Reading the interface between a minibinder and a BsuPI domain protein

The target was Intracellular proteinase inhibitor BsuPI domain-containing protein.

Target sequence: MLCTPSTLQLTVTSRSATYPTGAQPVLGLSVTNSGSQACTQDVSGSKQVFSVYSASGARAWSTADCFPGTGTEVRTLQPAETVQYNIRWAGTTSRPGCAGERTTVPAGVYQVRAVLGSLSATPVRITFG

Starting binder sequence: MNYSSLAVKDKNGKIIGTAKVKELYDKGAALVDVETFDGEKFSYRAPIKEETEETLILVAENDSKIFFKKN

Co-folded model of the target and the binder:
């Protein structure tokens, strides 16, 4: 039985709500089976995409830009089971295809988003500076 | 293939912890799980910089280097 949006709770986490400029945040994806039955979900890096958006709505960085994951890892999640995936972001910009210069993101408010395949996680706000 | 962690070094060459290869990606990159000596846990998605018969070296975007022995 595949996990569904109605039973799988996804939340973006961040090690801190605020960071000095130049910091390298640890961002996370928390995946919980809130249903009453075990379900399966591909939790591989190919399904996990983290993105950071500026207050203007422009995408500052994404794991899809430089090193998109490949492969599969199907996991059975028991009822109430939570798994946590953490990734360190260098705090720098990216563009699709890993094109262009990477620069430290300026001070400001950012929204961290993540997906697991077609399922979107509840985002979190972080602040630099 | 099985990998033993040799070192995780920060950009200044300081050994900060150990790692595991979690997943190899098709385009010469990998997902590696890191645990620092002070207990911090996180992953990098990092390109493979060097691979020989005996060793695997990745360089993360923050210039940390991750060294493995191939078994």
């Amino acid at each position: 039985m595949l996990c569904t949006p109605s039973t799988l709770q996804l939340t973006v986490t961040s090690r801190s709500a605020t960071y000095p400029t130049g910091a390298q945040p640890v961002l996370g994806l928390s995946v919980t089976n809130s249903g009453s039955q075990a379900c399966t979900q591909d939790v591989s890096g190919s399904k996990q995409v983290f993105s950071v958006y500026s207050a203007s709505g422009a995408r500052a960085w994404s794991t899809a830009d430089c090193f998109p994951g490949t492969g599969t890892e199907v996991r059975t999640l028991q009822p109430a089971e939570t798994v946590q995936y953490n990734i360190r972001w260098a705090g720098t910009t990216s563009r699709p295809g890993c094109a262009g210069e990477r620069t430290t993101v300026p001070a400001g408010v950012y929204q961290v988003r993540a997906v697991l395949g077609s399922l979107s996680a509840t985002p979190v706000r972080i602040t630099f500076g | 293939m099985n990998y033993s962690s040799l070192a995780v070094k920060d950009k200044n060459g300081k050994i900060i912890g150990t790692a595991k290869v979690k997943e190899l990606y098709d385009k010469g990159a990998a997902l590696v799980d890191v645990e620092t000596f002070d207990g911090e846990k996180f992953s990098y998605r990092a390109p493979i910089k060097e691979e020989t018969e005996e060793t695997l070296i990745l360089v993360a975007e923050n210039d940390s280097k991750i060294f493995f022995k191939k078994n």

Nothing was measured in a lab: every structure was computed, and every effect was judged from the predicted interface.

In trial 1, with R45P introduced, the binder's predicted affinity fell sharply. The arginine, on the binder's fourth strand, had hydrogen-bonded to the backbone of target G45, Q48 and F67 and rested against T63. With proline, no reliable complex emerged. Proline cannot donate those bonds and fits poorly within a strand, so it may have disturbed both the contacts and the fold.

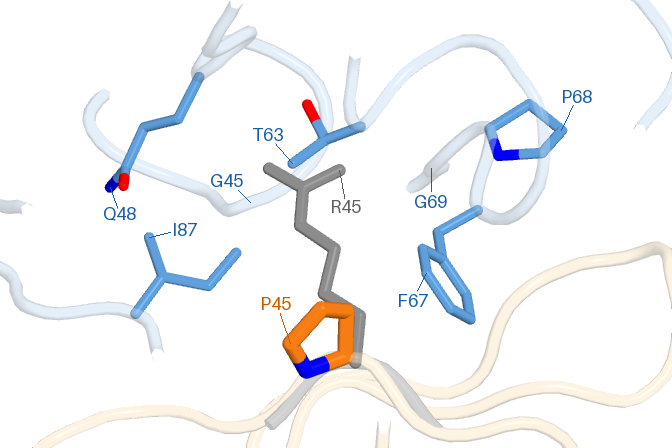
R45P is shown with the old side chain in gray, the new one in orange and target residues, including G45, Q48, T63 and F67, in blue. Each close-up shows one of several predicted models, with close polar atoms joined by dashes; only those that persist from model to model count as bonds in the text.

In trial 2, P47E+E61A was likely very detrimental to binding. Binder P47, on the fourth strand, and E61, in a loop, had both leaned on target F67, and E61 had formed a salt bridge with target R102. The variant could not be placed with confidence. Losing that bridge or putting a charge beside an aromatic ring could each have been responsible.

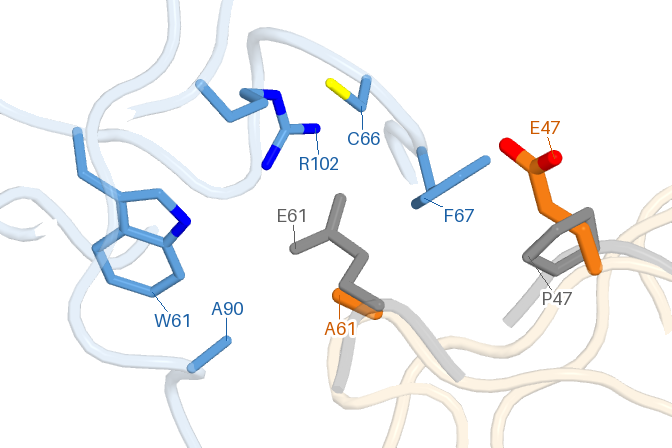
P47E+E61A is laid onto the earlier design's pose, near target W61, F67 and R102.

In trial 3, R45H was expected, in silico, to raise affinity greatly. Histidine gave up the arginine's hydrogen bonds and lay against target G45 and F67. On the binder's second strand, E23 gained a hydrogen bond to target S44, and Y25 left target P68 to pack against S46 and bond to its backbone, while neighboring D26 lost a backbone bond to target T70. A compact ring perhaps let this region settle better than a long, charged side chain had. This variant became the parent sequence.

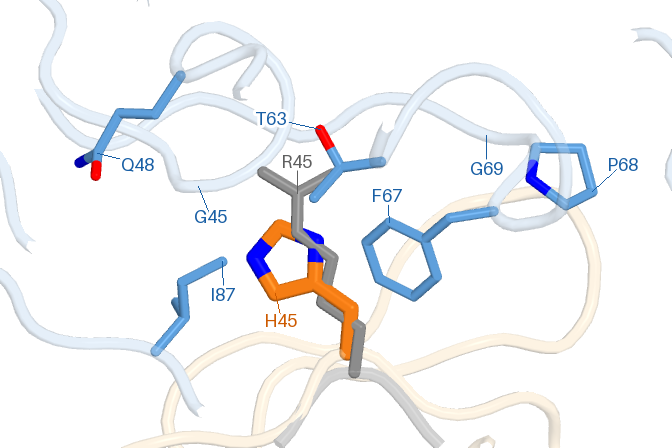
R45H is shown among target G45, Q48, T63 and F67.

For trial 4, our model estimated that F42Y+H45F greatly diminished binding. Binder F42, also on the fourth strand, had sat against target V26 and R88, and H45 against target G45 and F67. No convincing arrangement was found for the variant. Both changes kept a ring but added bulk, which hinted at a tight fit at one site or both.

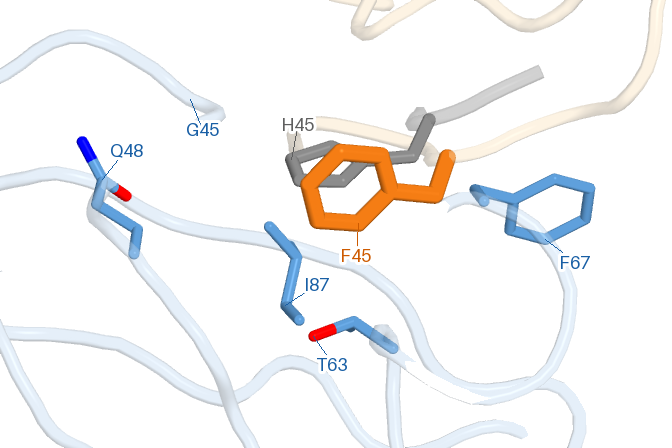
H45F is shown with target G45, T63, F67 and I87.

Trial 5 placed A30V+H45F on the binder, and predicted affinity decreased steeply relative to the parent sequence. A30, on the third strand, had no lasting contact with the target, whereas H45 had touched target G45 and F67. The binding position again became uncertain. Phenylalanine at 45 was the common suspect in this trial and the previous one, though valine could have upset the binder's own packing.

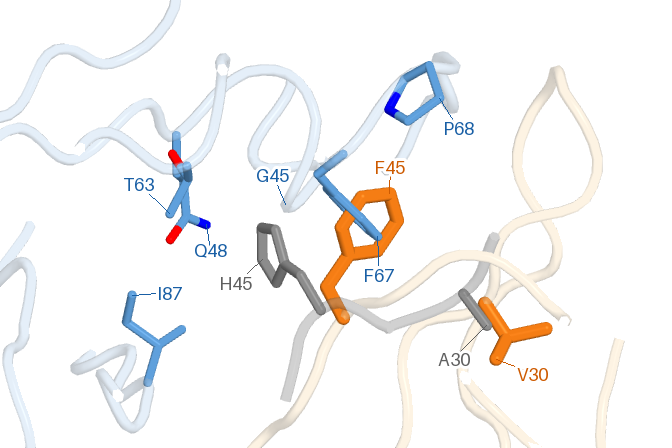
A30V+H45F is laid onto the earlier design's pose, near target G45, T63 and F67.

In trial 6, with E23Q+F42L introduced, modelled affinity dropped a long way, and no dependable complex remained. Binder E23 had hydrogen-bonded to target S44 and the backbone of G45, despite lying near the like charge of target E73. Glutamine removed that repulsion but is a weaker acceptor, while leucine took away the flat ring facing target V26 and R88. The two effects could not be separated.

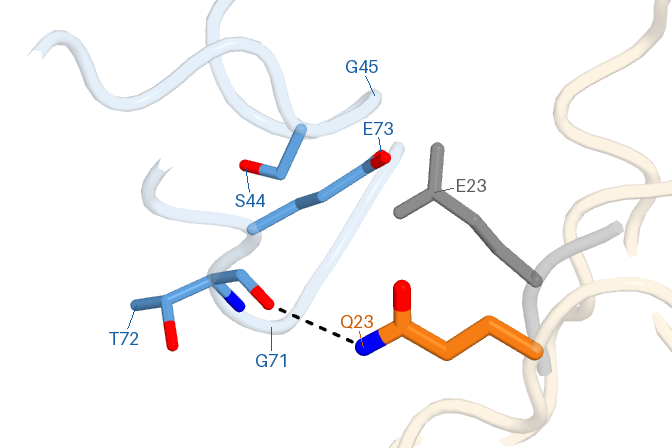
E23Q is shown with target S44, G45, T72 and E73.

In trial 7, E23F+Y44L was likely to be highly unfavorable for binding. Phenylalanine could not make binder E23's hydrogen bonds to target S44 and G45, and leucine replaced the fourth-strand tyrosine that had lain against target R88. Aromatic rings make good partners for arginine, so either loss might explain why the model could not settle on a complex.

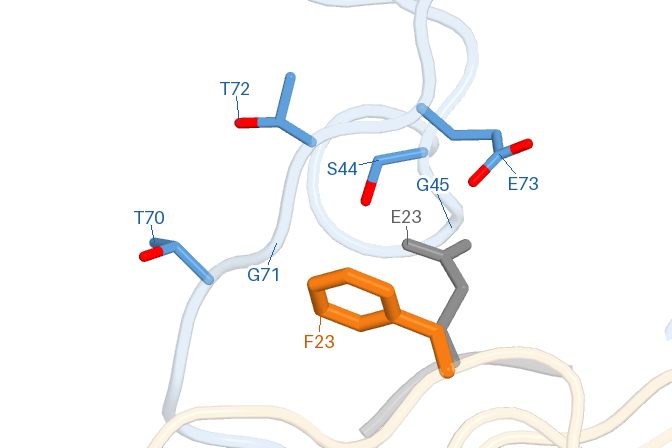
E23F+Y44L is laid onto the earlier design's pose, in a view of position 23 with target S44, G45 and E73.

In trial 8, Y25W+P47A was expected to raise affinity. Tryptophan covered the same target residues as tyrosine, G45, S46, G69 and T70, without the hydrogen bond to the S46 backbone. Binder position 47, which by then had no steady contact, just grazed target F67 as alanine. Binder H45 shifted from target G45 to T63, and D26 lost one bond to target T70. A broader ring plausibly suited this glycine-rich surface, although alanine might also have eased the strand. Both changes entered the parent sequence.

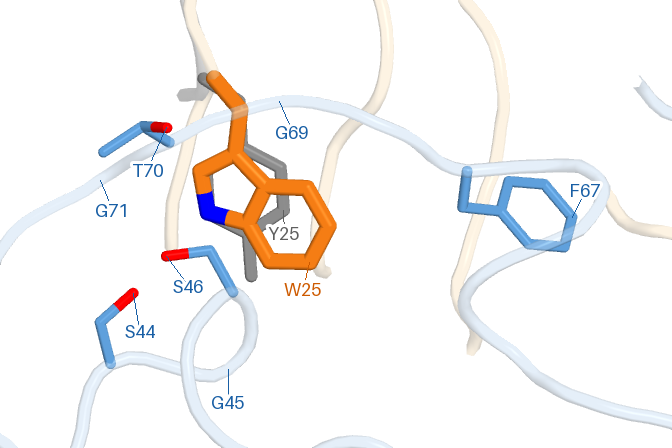
Y25W is shown against target G45, S46, G69 and T70.

For trial 9, the model estimated that E23R+K27V weakened binding severely, and it offered no trustworthy placement. Arginine might seem a natural partner for target E73, but it replaced the acceptor through which binder E23 had engaged target S44 and G45. Valine meanwhile shortened binder K27, a loop residue that had rested on target P68 and G69. Any new attraction was apparently not enough to compensate.

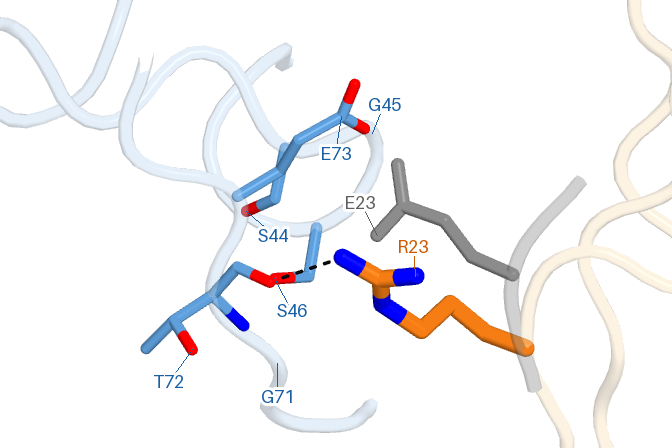
E23R is shown with target S44, G45 and E73.

Trial 10 put D26Q+H45M on the binder, and predicted affinity roughly matched that of the parent sequence. Methionine met target T63 and F67 as histidine had, suggesting that position 45 did not require a ring. In the binder's loop, D26 had packed on target T70 and bonded to its backbone, while glutamine held it through a bond between the two backbones. Binder K27 lost touch with target P68 and G69, and E61 lost a bond to target A90. Neither change was kept.

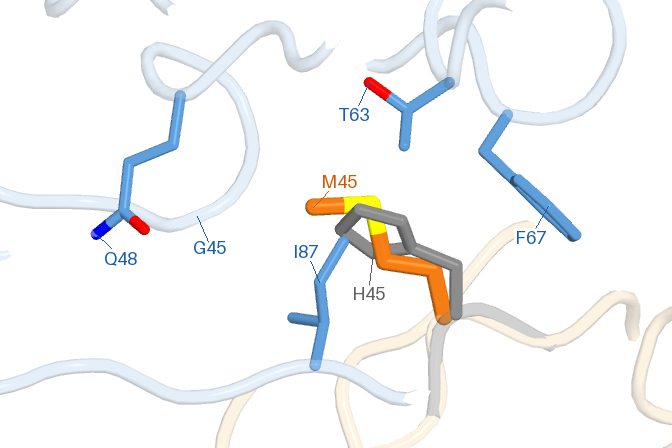
H45M is shown with target T63, F67 and I87.

In trial 11, with K27P+F42Y introduced, computed affinity fell heavily. Binder Y42 stayed on target R88 but lost V26, perhaps because a hydroxyl was unwelcome near that nonpolar side chain. Proline at 27 left target P68 and only brushed G69, and neighboring D26 let go of target T70, as might happen in a stiffened loop. New contacts from binder A47 to target F67 and from binder E61 to target W89 did not make up the difference.

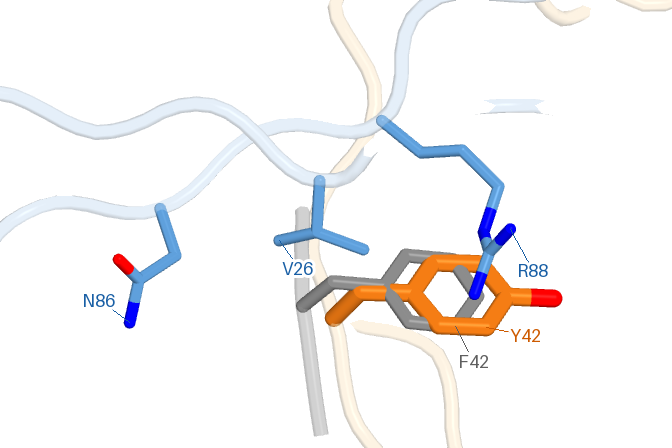
F42Y is shown with target V26, N86 and R88.

In trial 12, W25K+E40D was likely very harmful to binding. Aspartate on the binder's fourth strand preserved E40's salt bridges to target R15 and R88. Lysine at 25 kept target S46 and G69 and bonded to the F67 backbone, but no longer covered G45 or T70. Binder E23 and D26 also lost packing. Despite gains that included a salt bridge from binder K22 to target E73, the missing ring seemed the likelier cause, though the shorter acid could have contributed.

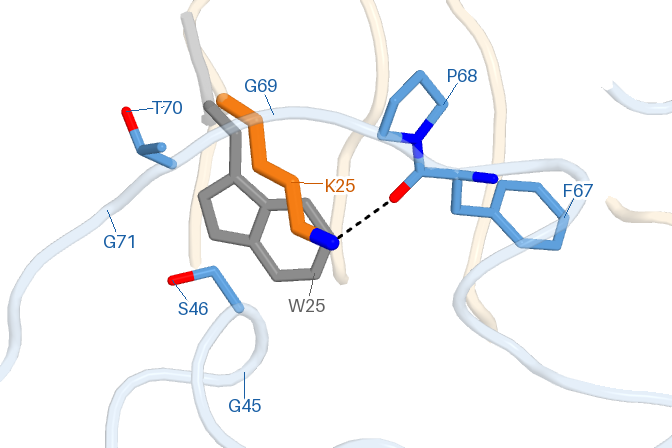
W25K is shown with target G45, S46, F67, G69 and T70.

In trial 13, F42W+A46M was expected, in silico, to lower affinity drastically. Binder F42 had fitted against target V26 and R88, and A46, on the same strand, had only skimmed target F67. Both replacements were larger, so crowding was plausible, but without a credible complex it could not be located.

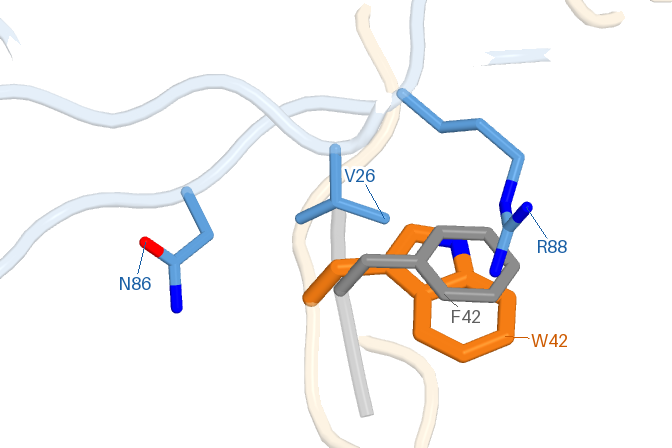
F42W is shown with target V26, N86 and R88.

For trial 14, our model estimated that W25P+Y44V cut binding substantially. Each change removed a large ring from a binder strand, leaving P25 in only faint contact with target T70, and V44 with target R88. Binder E23 lost its bond to target S44, and D26 its hold on target T70. A new backbone bond from binder A29 to target P68 and packing of binder E61 on target W89 apparently could not replace so much surface.

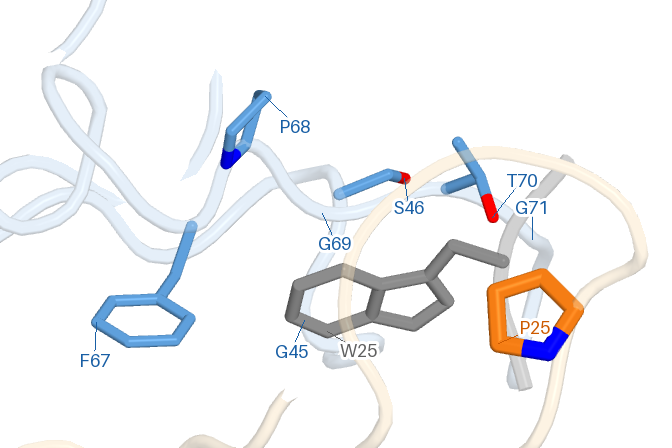
W25P is shown with target G45, S46, G69 and T70.

Trial 15 placed K49L on the binder, and predicted affinity stayed about level with the parent sequence. Neither side chain at this fourth-strand position made lasting contact with the target, so trading a charge for a nonpolar group presumably had little to act on. The change was not carried forward.

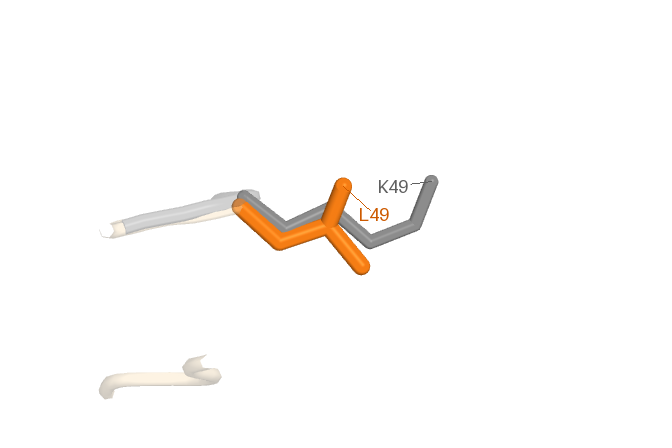
K49L is shown, with no target residue close enough to be drawn.

In trial 16, with K22H+I66M introduced, the binder's predicted affinity rose. K22, on the second strand, had no steady partner in the parent sequence, whereas histidine hydrogen-bonded to target E73. Position 66, on the binder's sixth strand, had no steady target contact before or after, and binder E61 lost its contacts with target A90. The new bond was the most visible explanation, but methionine may have acted through the fold. Both changes joined the parent sequence.

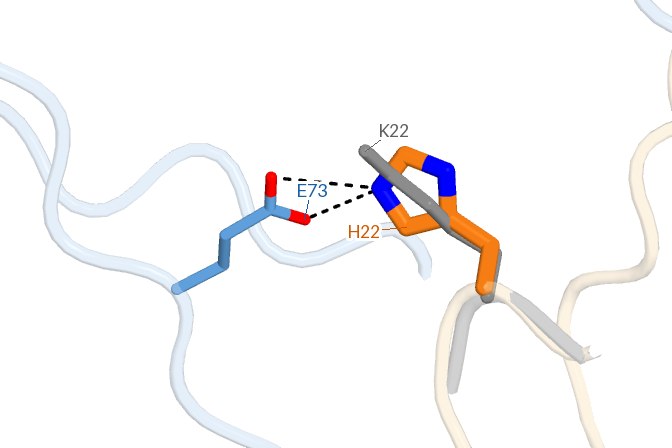
K22H is shown with target E73.

In trial 17, H22Y+F42E was likely strongly detrimental to binding, and the complex could no longer be placed reliably. Tyrosine replaced the binder histidine that had bonded to target E73. Glutamate might have paired with target R88, but it removed the binder's ring at 42 and brought a charge toward nonpolar target V26. Either change could have done the damage.

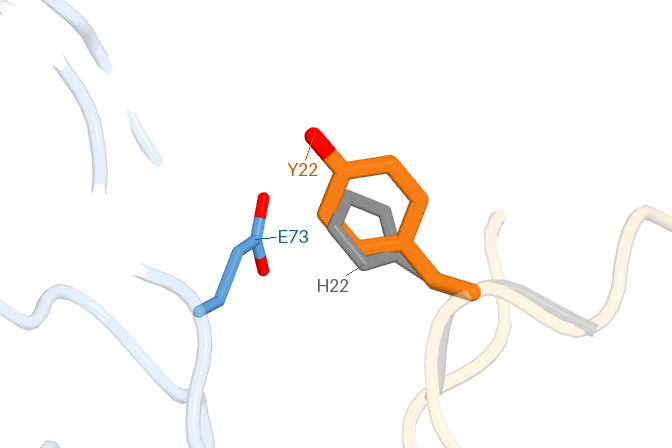
H22Y+F42E is laid onto the earlier design's pose, in a view of position 22 with target E73.

The best design overall came from trial 16 and carried K22H+Y25W+R45H+P47A+I66M. It had a confidently modelled interface and was predicted to bind far better than the starting design.

Final binder sequence: MNYSSLAVKDKNGKIIGTAKVHELWDKGAALVDVETFDGEKFSYHAAIKEETEETLILVAENDSKMFFKKN

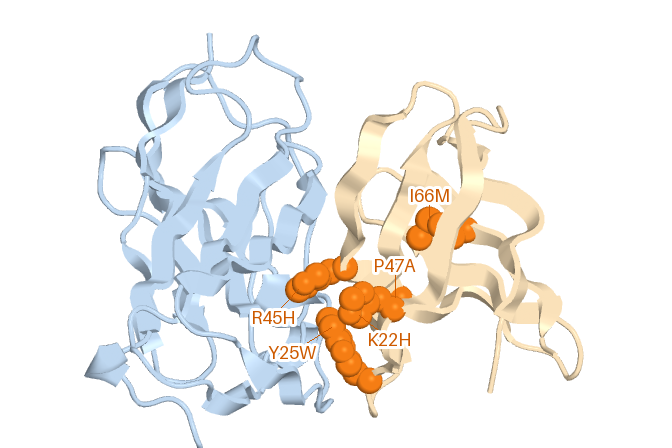
The whole final complex is shown with the target in pale blue, the binder in pale orange and the side chains that differ from the start as orange spheres.

So what did this target want? The predictions favored a binder strand paired through S43 with the backbone of target N86 and R88, with an acid at 40 facing target R15 and R88, phenylalanine at 42 against target V26 and R88, and tyrosine at 44 also against R88. At binder position 45 they favored a moderately sized side chain on target T63 and F67. Histidine gave the only gain traced to a single change, and methionine appeared tolerable.

Along the binder's second strand, the favored design had histidine at 22 for target E73, glutamate at 23 for target S44 and G45, and a broad aromatic ring at 25 over target G45, S46, G69 and T70. In the loops, binder D26 and K27 held the target's P68 to T70 stretch, E61 paired with target R102, and N62 bonded to target Q24.

The predictions argued against proline at binder position 45 and a return to arginine there. Phenylalanine at 45, proline at 25 or 27, loss of the rings at 25 or 44, and every replacement tried at 23 or 42 also fared badly. Those changes always came in pairs, however, so each was a warning about a position and fell short of proof.